Designing a minibinder against ribosomal protein uS15

The target was uS15, a protein of the small ribosomal subunit, from Ureaplasma urealyticum serovar 10.

Target sequence: MAVSKQQKHDLTVKFGGSASNTGKTEVQVAILSAEIDSLTTHMIENKKDKASKRGLYKKVAQRKKLLSYLQRVDIERYRALIKELNLRG

The starting design was a helical minibinder of 67 residues: SAATRIIYLLDELVSESEDMTAAEYRREARRLIKEFTEEHNLEDSREALEDFAEFIVEDMEEKEAAQ

Modelled complex:
């Protein structure tokens, strides 16, 4: 299942503190993490769908880029985010 | 999920591969995929995971060519 608008809204509130804080790095990483989980499940179930594998790779690369940015500019927020993402399972 | 874990492990291997060539990464990624899929009963997904890893290889080859 793709990540719904409601899921994105809920993640924005959780990681951004309000539904409007969609540009916060932690929010973007959280949404990407959910999208990666969804696309990975899709890839395993639909092994011949090459377009979805490319999309999965792009999201992983985007998430890594944002995490690297956060680590560079605010190591304490980076560490807190990594801890929260690991607790997601 | 186990499958999501291997996706992140393949990406993390890039970070550990600062001294690896793209060819060396490909070998290590395929070894990791083989071991992981055997351990977690995901053998049917091996080719899909190898296809995913090839996008990482392509990026590494592109950076090598730019040097």
């Amino acid at each position: 299942m793709a990540v719904s608008k409601q899921q994105k809204h809920d993640l924005t509130v959780k990681f951004g503190g309000s539904a409007s804080n969609t540009g916060k790095t932690e929010v973007q990483v959280a949404i990407l993490s959910a999208e990666i989980d969804s696309l990975t499940t899709h890839m395993i179930e639909n092994k011949k769908d090459k377009a979805s594998k490319r999309g999965l790779y792009k999201k992983v690369a985007q998430r890594k880029k944002l995490l690297s940015y956060l680590q560079r500019v605010d190591i304490e927020r980076y560490r807190a985010l990594i801890k929260e993402l690991n607790l997601r399972g | 999920s186990a499958a999501t874990r291997i996706i992140y492990l393949l990406d993390e291997l890039v970070s550990e591969s600062e001294d690896m060539t793209a060819a060396e990464y490909r070998r290590e990624a395929r070894r990791l995929i083989k071991e992981f899929t055997e351990e977690h009963n995901l053998e049917d997904s091996r080719e899909a995971l190898e296809d995913f890893a090839e996008f990482i290889v392509e990026d590494m080859e592109e950076k090598e060519a730019a040097q």

The site was a mostly helical surface where the target's Ile36, Met43, Ile44, Leu56, Tyr57 and Val60 lay among charged residues, including Asp37, Lys47, Lys53, Arg54, Arg63 and Lys64. The binder met it with its first and third helices. Each candidate was made from the best design so far, the baseline, and compared with it. All structures and changes in binding described here were computed, and none was measured.

1. Changing serine 15 to aspartate, in the binder's first helix, was predicted to improve binding. The serine had formed a hydrogen bond with the target's Lys64, and the aspartate made a salt bridge in its place. Giving the lysine an oppositely charged partner probably accounted for the gain. This candidate became the baseline.

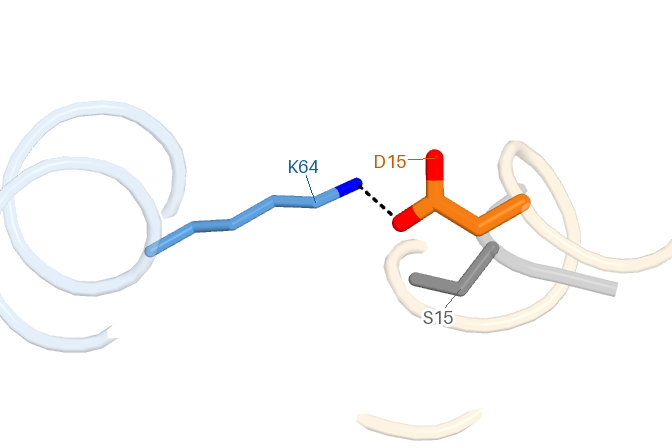
Serine 15 to aspartate beside Lys64, with the old side chain in gray, the new one in orange and target residues in blue. Only one of the repeated predictions is pictured each time, with dashes for its possible hydrogen bonds; only those that persist from model to model count as bonds in the text.

2. Serine 45 to alanine, in the third helix, gave a predicted loss. The serine had only grazed the target's Ile44 and Lys47, whereas alanine packed against Ile44. However, the binder's Ala3, Ala48 and Leu49 lost their packing on the target's Ile44, Lys47 and Met43, respectively, which may have outweighed the new contact. Serine stayed.

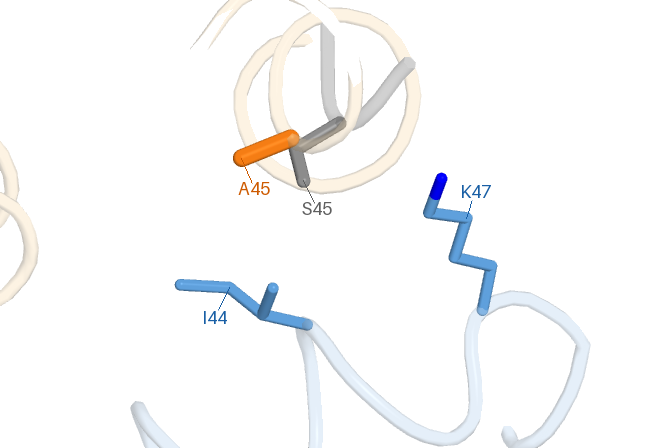
Serine 45 to alanine, with the target's Ile44 and Lys47.

3. With aspartate 11 to tryptophan and aspartate 44 to methionine, predicted affinity decreased sharply. In the first helix, Asp11 had lain against the target's Val60 and held Lys64 through a salt bridge and a backbone hydrogen bond. Tryptophan reached Tyr57, Val60 and Ala61 but gave up Lys64. Position 44, in the third helix, merely brushed the target's Lys47 before and after, making position 11 the likelier cause. Neither substitution was kept.

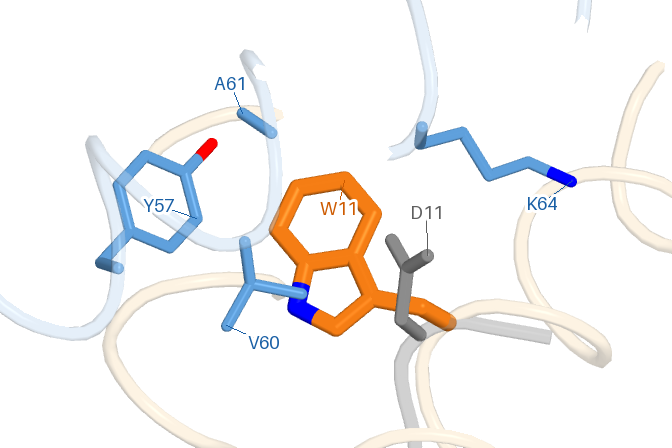
Aspartate 11 to tryptophan, with the target's Tyr57, Val60, Ala61 and Lys64.

4. Leucine 49 to aspartate, in the third helix, was predicted to impair binding severely. Leucine had rested on the target's Met43, and with aspartate the binder could not be placed reliably at all. A carboxylate is costly to shield from water, so it may have been unsuited to this nonpolar spot or disturbed the binder's own packing. The baseline stood.

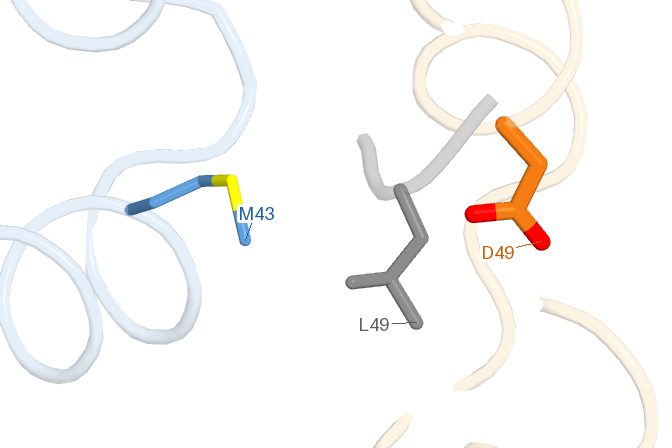
Leucine 49 to aspartate, overlaid on the baseline's pose, with the target's Met43.

5. A predicted loss followed aspartate 15 to asparagine together with aspartate 44 to asparagine. Asn15, similar in shape to aspartate but neutral, lost the salt bridge and hardly reached the target's Lys64. Asn44 gained a backbone hydrogen bond with the target's Lys47, while the binder's Tyr8 and Asp11 lost their hydrogen bonds to Arg63 and Lys64. The result was consistent with a preference for negative charge at position 15, and the pair was dropped.

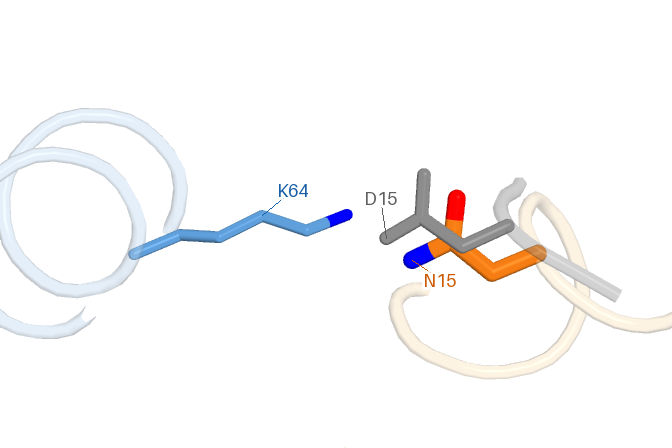
Aspartate 15 to asparagine, with the target's Lys64.

6. Valine 14 to tryptophan, combined with phenylalanine 55 to glutamate, brought a large predicted loss. In the first helix, Val14 had just skimmed the target's Lys64, and tryptophan packed on Tyr57 instead. In the third, Glu55 still lay against the target's Lys53, Arg54 and Tyr57, but offered less nonpolar surface and formed no salt bridge. Either the added bulk or the new charge could have been responsible, and both were discarded.

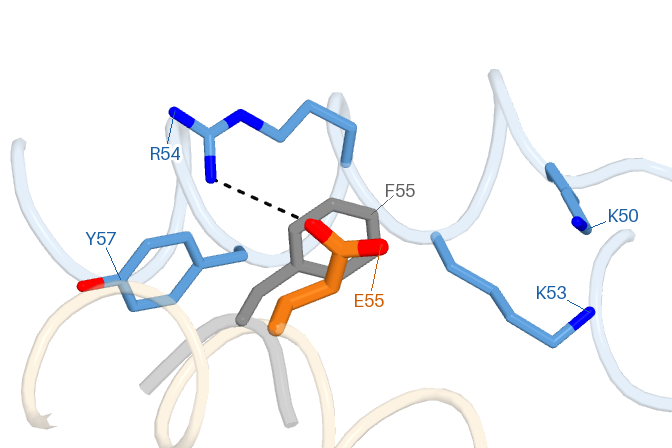
Phenylalanine 55 to glutamate, with the target's Lys50, Lys53, Arg54 and Tyr57.

7. Predicted affinity fell steeply for isoleucine 7 to glutamate with phenylalanine 52 to serine. Ile7, in the first helix, had packed on the target's Thr40 and Leu56, and Phe52, in the third, on Leu56 and Tyr57. Glutamate lay against Ile36, Asp37 and Thr40, putting its negative charge near that of Asp37, while the small serine made only glancing contacts. The binder shifted on the target, plausibly from both repulsion and lost hydrophobic packing. The candidate was set aside.

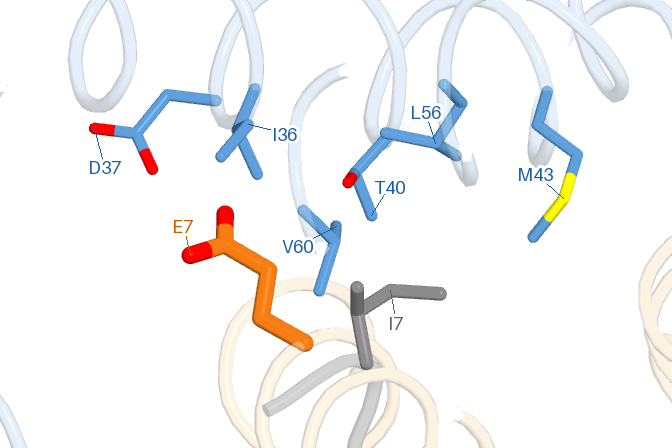
Isoleucine 7 to glutamate, with the target's Ile36, Asp37, Thr40, Met43, Leu56 and Val60.

8. On its own, aspartate 15 to alanine was predicted to impair binding greatly. Alanine had no lasting contact with the target, so the salt bridge to Lys64 disappeared, along with the hydrogen bonds from the binder's Tyr8 and Asp11. This supported the idea that Asp15 helped secure the first helix through its charge, and it was retained.

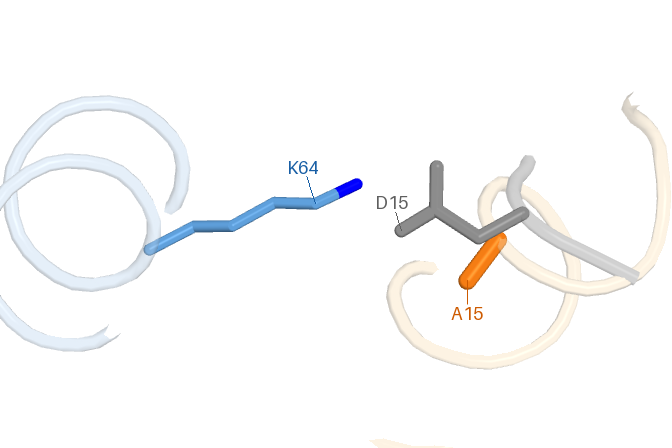
Aspartate 15 to alanine, with the target's Lys64.

9. Aspartate 11 to glycine also produced a large predicted loss. Without a side chain, the position gave up the target's Lys64 and scarcely met Val60. The binder's Asp15 packed more closely on the lysine, but apparently could not compensate. Glycine also tends to destabilize helices, which may have added to the cost. Asp11 remained.

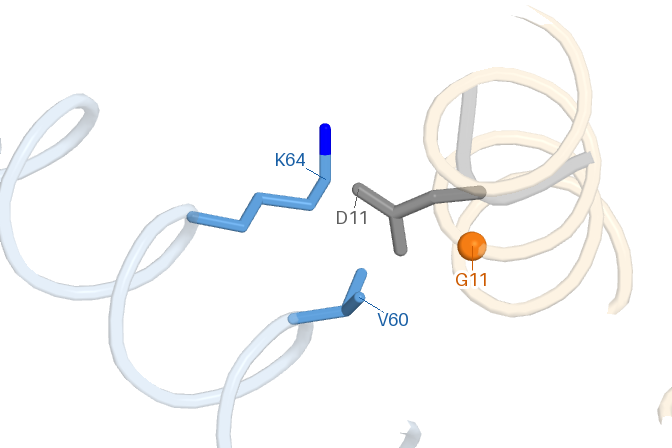
Aspartate 11 to glycine, with the target's Val60 and Lys64.

10. Pairing tyrosine 8 to alanine with aspartate 51 to glutamate decreased predicted affinity. In the first helix, Tyr8 had packed on the target's Ile36 and Arg63 and hydrogen bonded to the arginine, and alanine did neither. In the third, Glu51 preserved the packing and salt bridge that aspartate had made with the target's Lys53. Removing the tyrosine therefore seemed the more probable cause, though it was not tested alone. The baseline was unchanged.

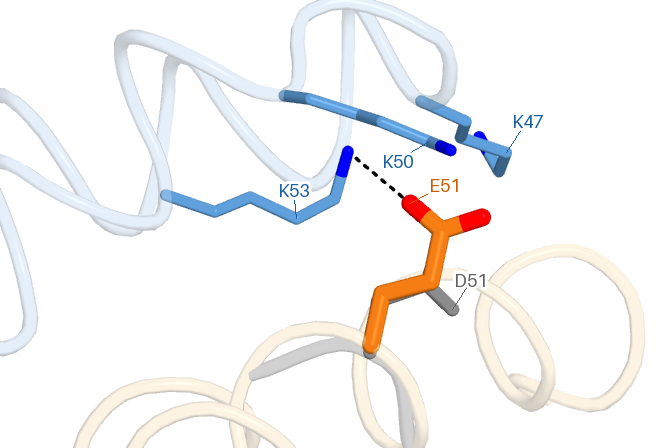
Aspartate 51 to glutamate, with the target's Lys47, Lys50 and Lys53.

11. Isoleucine 7 to valine and tyrosine 8 to arginine together were predicted to impair binding substantially. The shorter valine only grazed the target's Thr40 and Leu56, on which isoleucine had packed. Arg8 left Ile36 and Arg63 for faint contacts with Leu87, Arg88 and Gly89 at the target's C-terminus. A positive side chain may have been a poor neighbor for Arg63, but the effects could not be separated. Neither was carried forward.

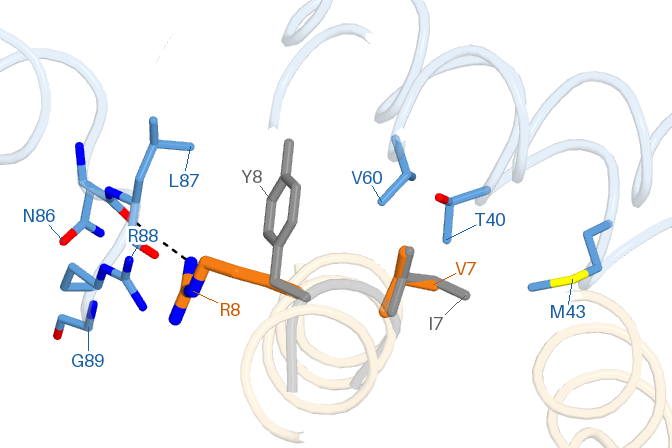
Isoleucine 7 to valine and tyrosine 8 to arginine, with the target's Thr40, Met43, Val60 and Asn86 through Gly89.

12. Aspartate 44 to serine with phenylalanine 55 to leucine left predicted affinity essentially unchanged. Ser44 made a backbone hydrogen bond with the target's Lys47, and Leu55 kept the packing on Lys53, Arg54 and Tyr57, suggesting that an aromatic ring was not required there. The binder's Glu58 gained a salt bridge to Arg54 as Asp51 lost its own to Lys53. With no clear advantage, the candidate was not adopted.

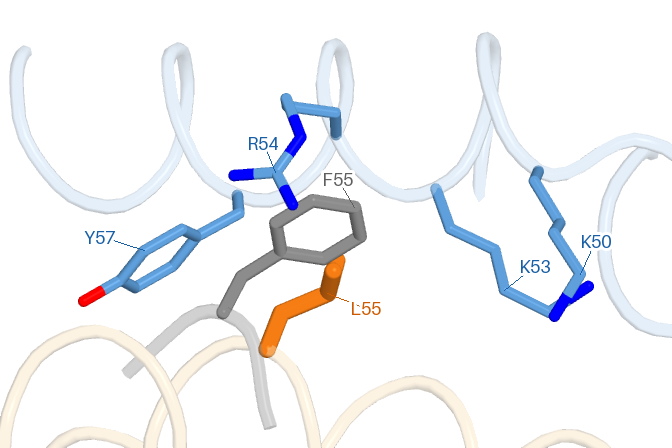
Phenylalanine 55 to leucine, with the target's Lys50, Lys53, Arg54 and Tyr57.

13. A large predicted loss came from alanine 3 to serine, near the start of the first helix. Alanine had packed on the target's Ile44, while serine touched it and Thr40 only lightly. The binder's Ala48 and Leu49 also lost their packing. A hydroxyl may have been unwelcome beside the nonpolar isoleucine, although the contacts did not fully explain so large an effect. The substitution was rejected.

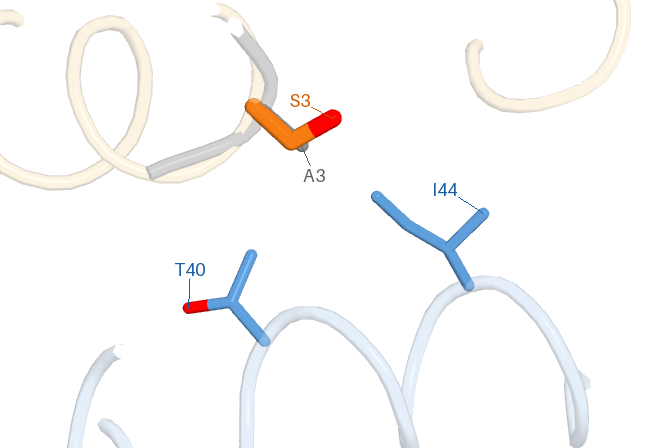
Alanine 3 to serine, with the target's Thr40 and Ile44.

14. Phenylalanine 52 to methionine decreased predicted affinity considerably. Methionine still met the target's Tyr57 and added Met43 and Lys53, but no longer packed on Leu56. The binder's Ala3 and Ala48 lost their packing too. Being hydrophobic was apparently not enough, and the broad, rigid ring probably filled this space better than a flexible chain. Phe52 was kept.

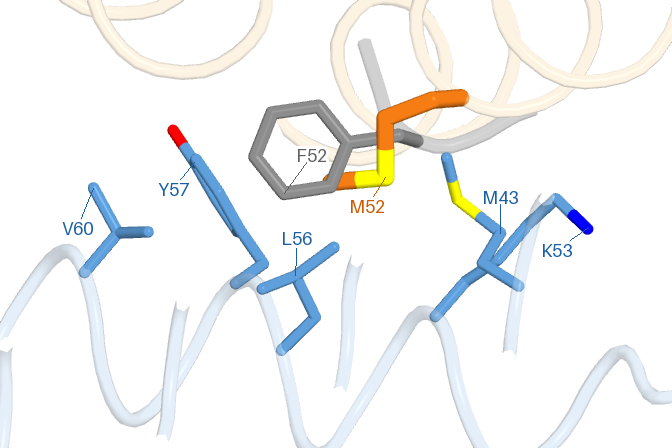
Phenylalanine 52 to methionine, with the target's Met43, Lys53, Leu56, Tyr57 and Val60.

15. For aspartate 51 to alanine, the predicted loss was again large. Alanine stayed against the target's Lys53 but could not form a salt bridge. That bridge had also vanished in candidate 12 without a net penalty, so the negative charge near the target's lysines may have mattered more than the particular pairing. Aspartate stayed in place.

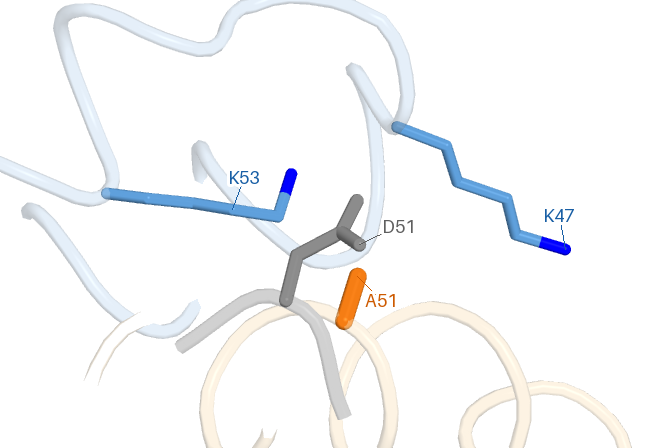
Aspartate 51 to alanine, with the target's Lys47 and Lys53.

16. Aspartate 11 to glutamate plus phenylalanine 52 to valine was predicted to impair binding heavily. Glu11 retained the charge and the packing on the target's Val60 and Lys64, yet lost the salt bridge, perhaps because the longer chain misplaced its carboxylate. Val52 packed only on Lys53, leaving Leu56 and Tyr57. Either change could have driven the result, and neither was kept.

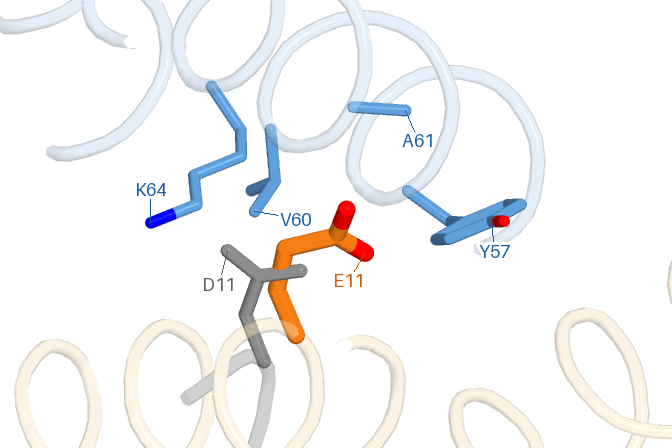
Aspartate 11 to glutamate, with the target's Tyr57, Val60, Ala61 and Lys64.

17. Combining tyrosine 8 to phenylalanine with phenylalanine 52 to isoleucine caused a steep decrease in predicted affinity. No dependable binding arrangement emerged, so new contacts could not be assigned. The first substitution removed the hydroxyl available to bond with the target's Arg63, and the second removed the ring that had lain on Leu56 and Tyr57. Their separate contributions were unknown, and the baseline held.

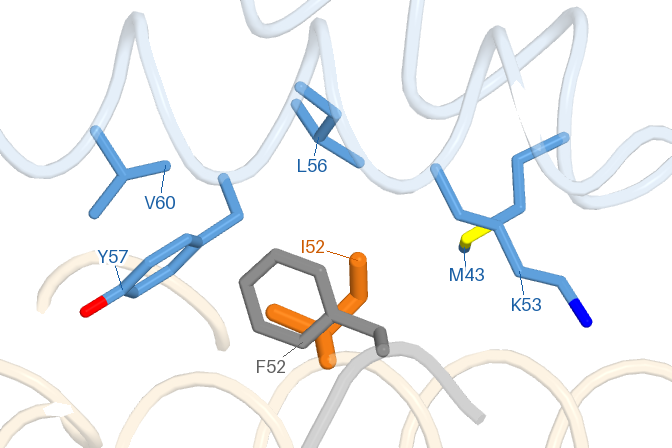
Phenylalanine 52 to isoleucine, with the target's Met43, Lys53, Leu56, Tyr57 and Val60.

18. Alanine 3 to leucine was predicted to impair binding. Leucine packed on the target's Ile44 as alanine had, but the binder's Ala48 and Leu49 lost their hold on the nearby Lys47 and Met43. The larger side chain may have been hard to accommodate, and it was not retained.

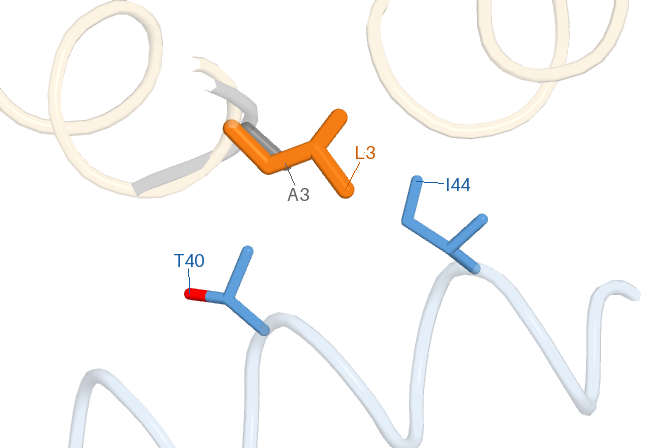
Alanine 3 to leucine, with the target's Thr40 and Ile44.

19. With alanine 3 to proline and phenylalanine 55 to isoleucine, predicted affinity increased. Pro3 touched the target's Thr40 and Ile44 only lightly, while Ile55 maintained the packing on Lys53, Arg54 and Tyr57. The binder's Glu58 gained a salt bridge to Arg54, Asp44 a backbone hydrogen bond with Lys47, and Phe52 packing on Met43. Losses included the Asp51 salt bridge and the packing of Leu49. Compact, nonpolar proline is often tolerated in a helix's first turn, but candidate 12 had shown similar contact changes without a gain, so the contacts left this result unexplained. Neither substitution could be credited alone, and both were carried forward.

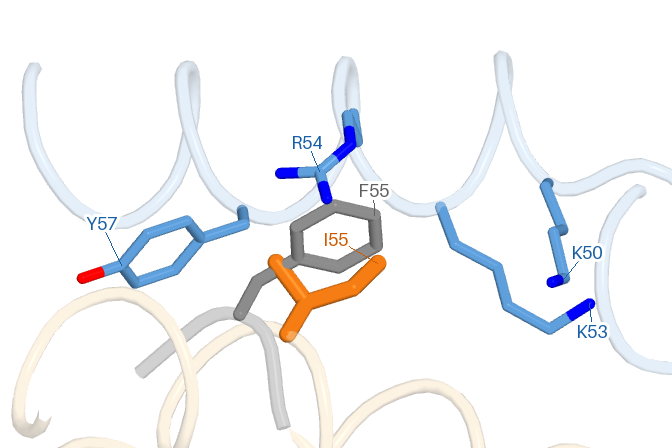
Phenylalanine 55 to isoleucine, with the target's Lys50, Lys53, Arg54 and Tyr57.

Candidate 19 was the best design overall. It differed from the start by Pro3, Asp15 and Ile55, had a confidently modelled interface, and was predicted to bind far better than the starting design.

Final sequence: SAPTRIIYLLDELVDESEDMTAAEYRREARRLIKEFTEEHNLEDSREALEDFAEIIVEDMEEKEAAQ

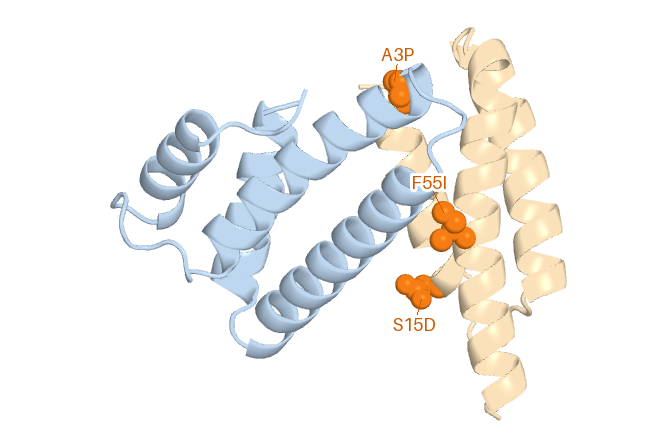
The final complex, with the target in pale blue, the binder in pale orange and the side chains that differ from the start as orange spheres.

For this target, the predictions favored a hydrophobic center bordered by acidic side chains. Binder position 52 did best as phenylalanine, against the target's Met43, Leu56 and Tyr57. Position 55 accepted leucine or isoleucine against Lys53, Arg54 and Tyr57. Ile7 on Thr40 and Leu56, and Tyr8 on Ile36 and Arg63, also appeared worth keeping, though these three positions were changed only in paired substitutions. Around the center, the predictions favored aspartates at binder positions 11 and 15, facing the target's Lys64, and an acidic residue at 51, near Lys53. Near the target's Ile44, they preferred serine to alanine at binder position 45 and a compact, nonpolar residue at position 3.

The predictions argued against neutralizing those aspartates, replacing the ring at 52, putting serine or leucine at 3, or introducing a carboxylate at 49. With less certainty, they also disfavored an acidic residue at binder position 7, where it approached the target's own Asp37.